# Side-chain preferences at an antibody interface with Streptomyces SsgA

The starting design was an antibody Fv modelled against a strand surface and a proline-rich loop of its target, an SsgA family sporulation and cell division regulator from Streptomyces.

Target sequence: MTTSRFTPNGFVLSSVTTVPTAGGPLKVMVVSMASASLTDYRLSTHDSPGRLALSADRLDLGGNVLLYLTRLSGCVEGVFCVTFTPDKLPMPPVIPPGVFLTRVEAEQALVTSDSIVARSLRLRAEPSPP

Starting design: VH: QVQLQESGPGLVKPSETLSLTCTVSGFSVSNSFLHWVRQAPGKGLEWLGVINGEGDTYYNTPFTSRLTISVDTSKNQFSLKLSSVTAADTAVYYCARQYLTVFDHWGQGTLVTVSS VL: EIVLTQSPDFQSVTPKEKVTITCRASQSVSPLLHWYQQKPDQSPKLLIKHATTLESGIPSRFSGSGSGTDFTLTINSLEAEDAATYYCQQFYTFPLTFGQGTKLEIK

Numbering is sequential along each chain; antibody residues are marked VH or VL, and unmarked residues belong to the target. VH Asn31, VH Gln98 and VH Leu100 hydrogen-bonded along the strand from Leu13 to Val16, while VH Phe33 bridged that strand and the loop. CDR-H2 gathered around Met91, and VL reached Asn9, Gly10, Val12, Ala34 and the loop beyond Met91.

Every structure and outcome here was computed, with no laboratory measurement of binding. Each candidate was compared with the working design, the best variant up to that point.

## 1. Valine in place of VH Leu100

In CDR-H3, VH Leu100 touched Ser14 and Leu66, and its backbone hydrogen-bonded to Ser14. With valine, the Fv was predicted to bind much more weakly. No reliable pose emerged, though branching next to the backbone may suit this site poorly.

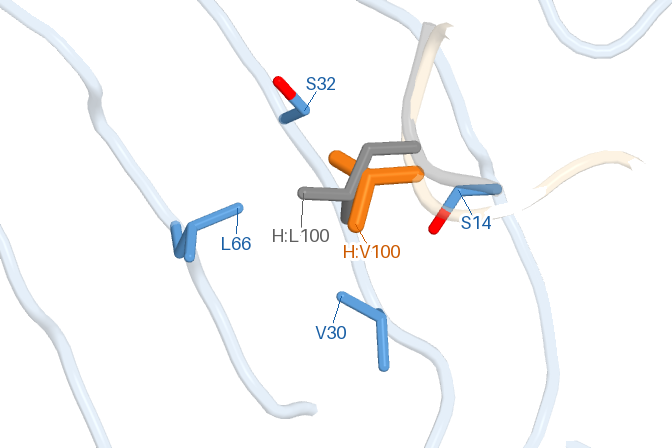
Valine (orange) in place of VH Leu100 (gray), with target residues Ser14, Val30, Ser32 and Leu66 in blue. Here and below, any dashes link polar atoms that lie close in one sampled model; only those that persist from model to model count as bonds in the text.

## 2. Histidine in place of VH Leu100

This swap replaced the same leucine, beside Ser14 and Leu66, with a polar ring. It was computed to be unfavorable. The resulting contacts were uncertain, but histidine plausibly matched the partly hydrophobic surface less well.

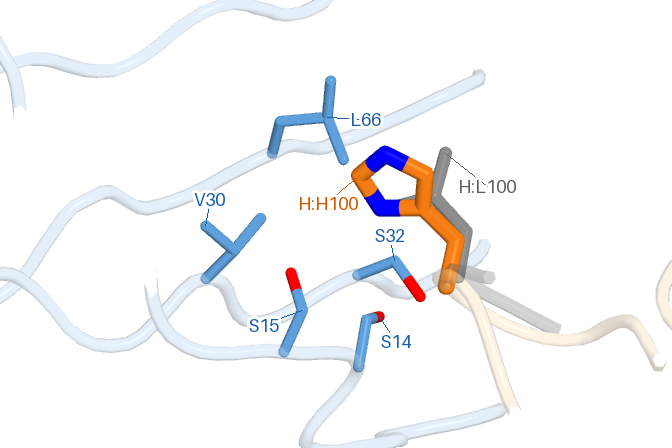
Histidine in place of VH Leu100, shown with Ser14, Val30 and Leu66.

## 3. Tyrosine in place of VH Ser32

VH Ser32, in CDR-H1, had no consistent contact with the target. The tyrosine candidate was predicted to bind more tightly and became the working design. The new side chain rested on Ser15, probably spanning a gap that serine could not.

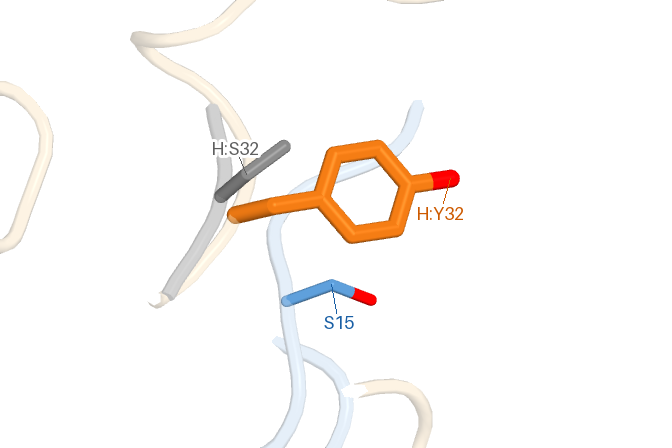
Tyrosine in place of VH Ser32, shown with Ser15.

## 4. Glycine in place of VH Asn31

Neighboring VH Asn31 lay against Val16, and their backbones shared a hydrogen bond. Removing the side chain was computed to be unfavorable. Glycine kept the bond but lost the packing, suggesting that the side chain made its own contribution.

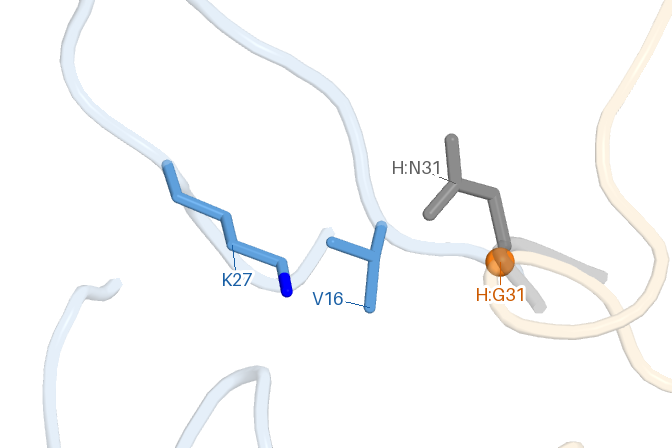
Glycine in place of VH Asn31, shown with Val16 and Lys27.

## 5. Arginine in place of VH Asn52

VH Asn52 belonged to the CDR-H2 cluster touching Met91. Far weaker binding was predicted with arginine, and the complex could not be modelled with confidence. A long, charged side chain may be hard to accommodate so close to the target loop.

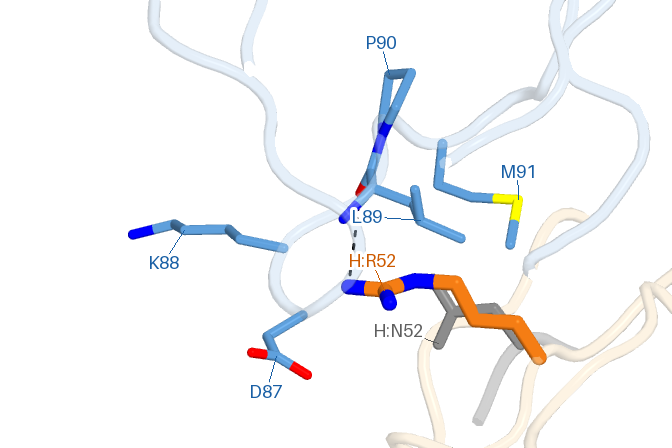
Arginine in place of VH Asn52, shown with Asp87 through Met91.

## 6. Isoleucine in place of VH Phe33

From CDR-H1, VH Phe33 contacted Leu13, Ser14, Leu89, Met91 and Pro93. Isoleucine was computed to be strongly unfavorable and left the pose unresolved. Although also hydrophobic, it presumably lacked the broad, flat face needed to cover strand and loop together.

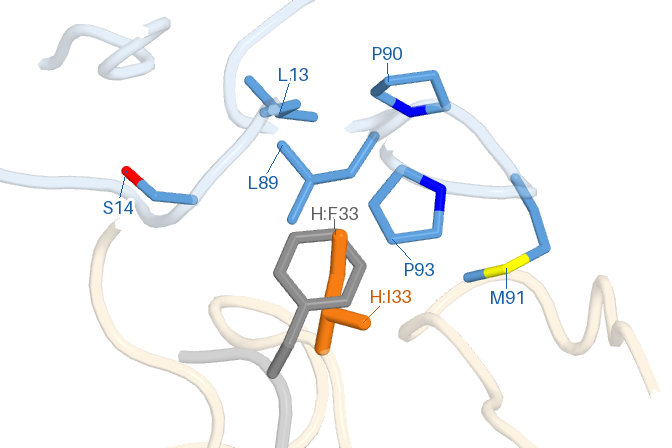
Isoleucine in place of VH Phe33, shown with Leu13, Ser14, Leu89, Met91 and Pro93.

## 7. Phenylalanine in place of VH Leu100

In the working design, VH Leu100 touched Ser14 and bonded to it through the backbone. The phenylalanine candidate was predicted to bind much more weakly. It retained both interactions and also reached Val30 and Leu66, so the contacts did not explain the loss.

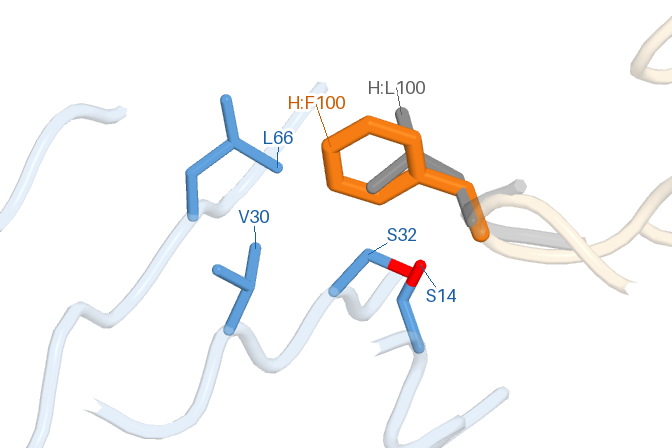
Phenylalanine in place of VH Leu100, shown with Ser14, Val30 and Leu66.

## 8. Tyrosine in place of VL Phe94

VL Phe94, in CDR-L3, lay along Pro92, Pro93 and Val94. Adding a hydroxyl to its ring was computed to be highly unfavorable. No dependable pose was obtained; one possible cause was burial of a polar group against this nonpolar stretch.

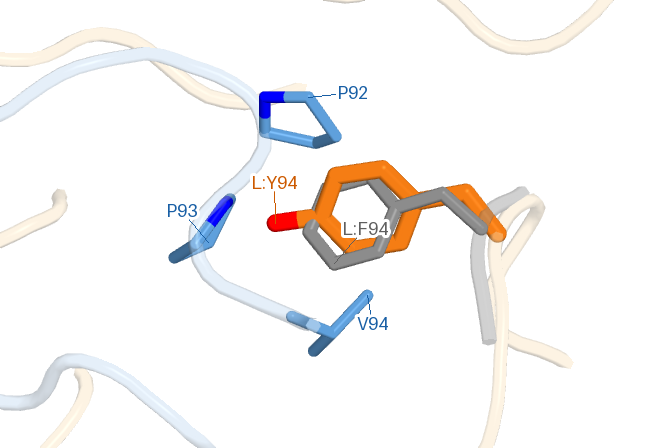
Tyrosine in place of VL Phe94, shown with Pro92, Pro93 and Val94.

## 9. Aspartate in place of VH Glu54

VH Glu54, in CDR-H2, leaned on Asp87 and Lys88. With aspartate, the Fv was predicted to bind much more tightly, and the swap was carried forward. The shorter side chain hydrogen-bonded to the backbone of Leu89, so the gain probably came from better placement of the same charge. Nearby, VH Asn52 gained packing against Leu89 as VH Phe33 lost it, and VH Leu100 stopped packing against Ser14.

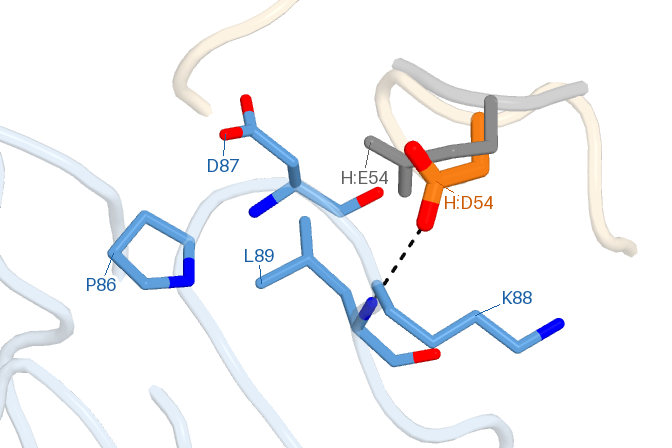
Aspartate in place of VH Glu54, shown with Pro86 through Leu89.

## 10. Threonine in place of VL Pro31

VL Pro31, in CDR-L1, sat against Ala34. Threonine was computed to be favorable and entered the working design. It only grazed Ala34, but VL Ser30 gained a hydrogen bond to Asn9, and the Leu89 packing passed from VH Asn52 back to VH Phe33. Releasing proline's backbone constraint may have let CDR-L1 settle toward Asn9.

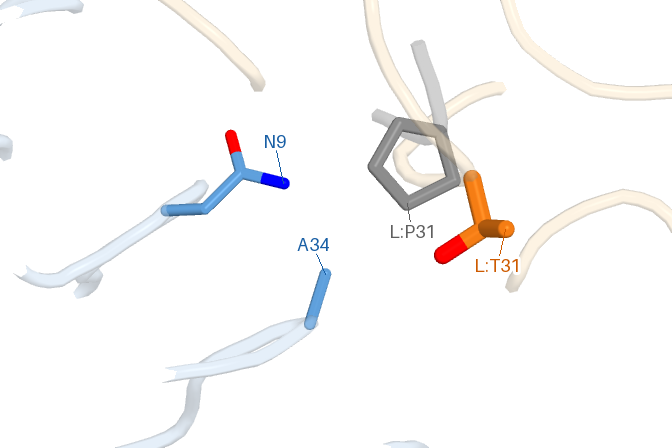
Threonine in place of VL Pro31, shown with Asn9 and Ala34.

## 11. Tryptophan in place of VH Asn52

By now VH Asn52 both touched Met91 and hydrogen-bonded to the Leu89 backbone. The prediction for tryptophan was much weaker binding, with no trustworthy pose. Together with the arginine result, this suggested a site with little room for large side chains.

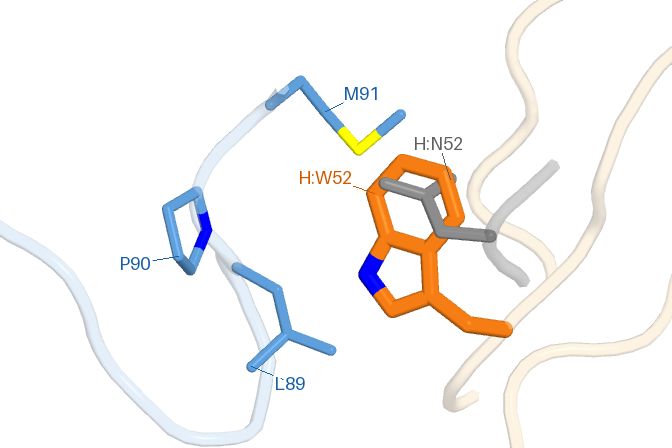
Tryptophan in place of VH Asn52, shown with Leu89, Pro90 and Met91.

## 12. Glycine in place of VH Leu100

At this stage VH Leu100 contacted Leu66 and kept its backbone bond to Ser14. Glycine was computed to be unfavorable. That bond survived, but the Leu66 contact disappeared, as did the bond from VL Ser30 to Asn9. Because glycine and histidine cost less than valine or phenylalanine, shape seemed to matter more here than hydrophobicity alone.

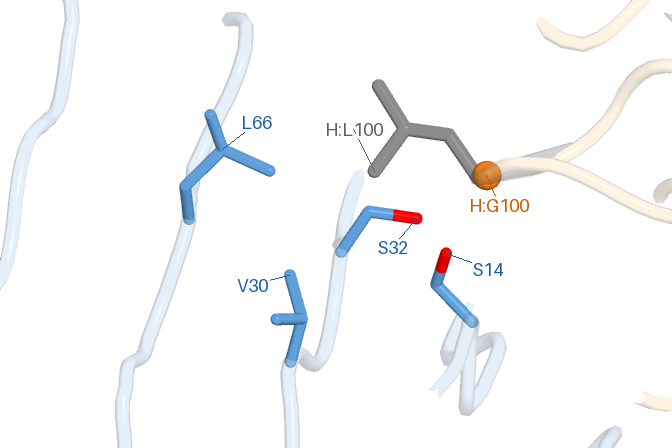
Glycine in place of VH Leu100, shown with Ser14, Val30 and Leu66.

## 13. Aspartate in place of VL Ser30

VL Ser30 hydrogen-bonded to Asn9 from CDR-L1. Aspartate left predicted binding about the same, and serine was retained. The new residue also bonded to Asn9, which apparently accepted either small polar partner.

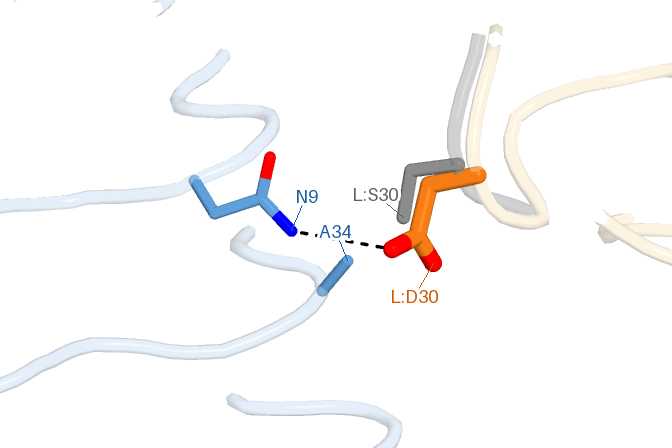
Aspartate in place of VL Ser30, shown with Asn9 and Ala34.

## 14. Isoleucine in place of VL Tyr92

In CDR-L3, VL Tyr92 hydrogen-bonded to Asn9 and covered Asn9, Gly10 and Pro97. The swap was computed to be roughly neutral and was not adopted. Isoleucine kept only the Pro97 contact, while VH Leu100 reached the target's Ser32 and VH Phe33 lost Leu89. Tyrosine's other interactions therefore appeared dispensable, or were offset by the rearrangement.

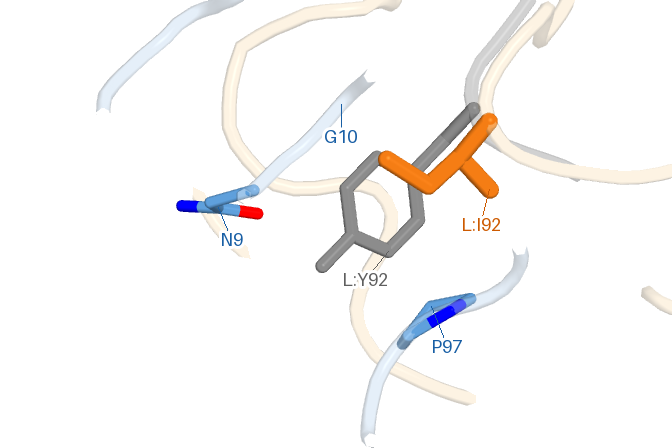
Isoleucine in place of VL Tyr92, shown with Asn9, Gly10 and Pro97.

## The resulting design and the target's preferences

Candidate 10 ranked highest, combining VH Tyr32, VH Asp54 and VL Thr31. It was predicted to bind much more tightly than the starting design, through a confidently modelled interface.

Final design: VH: QVQLQESGPGLVKPSETLSLTCTVSGFSVSNYFLHWVRQAPGKGLEWLGVINGDGDTYYNTPFTSRLTISVDTSKNQFSLKLSSVTAADTAVYYCARQYLTVFDHWGQGTLVTVSS VL: EIVLTQSPDFQSVTPKEKVTITCRASQSVSTLLHWYQQKPDQSPKLLIKHATTLESGIPSRFSGSGSGTDFTLTINSLEAEDAATYYCQQFYTFPLTFGQGTKLEIK

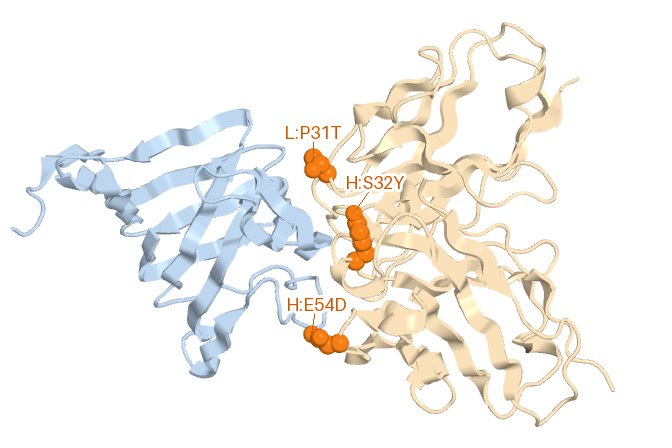
The whole final complex, with the target pale blue, the Fv pale orange, and the side chains of VH Tyr32, VH Asp54 and VL Thr31 as orange spheres.

Overall, the predictions favored a binder that hydrogen-bonded along the Leu13 to Val16 strand while covering the nonpolar loop around Met91. They preferred phenylalanine at VH 33 and VL 94, leucine at VH 100, and asparagine at VH 31 and tyrosine at VH 32 to lie against the strand. Near the Leu89 backbone they favored compact polar residues, asparagine at VH 52 and aspartate at VH 54. Threonine was preferred to proline at VL 31, while the edge near Asn9 tolerated aspartate at VL 30 or isoleucine at VL 92.

The predictions argued against bulk at VH 52, a hydroxyl on VL Phe94, loss of the VH Phe33 ring, glycine at VH 31, and every tested replacement of VH Leu100, even one that touched more of the target.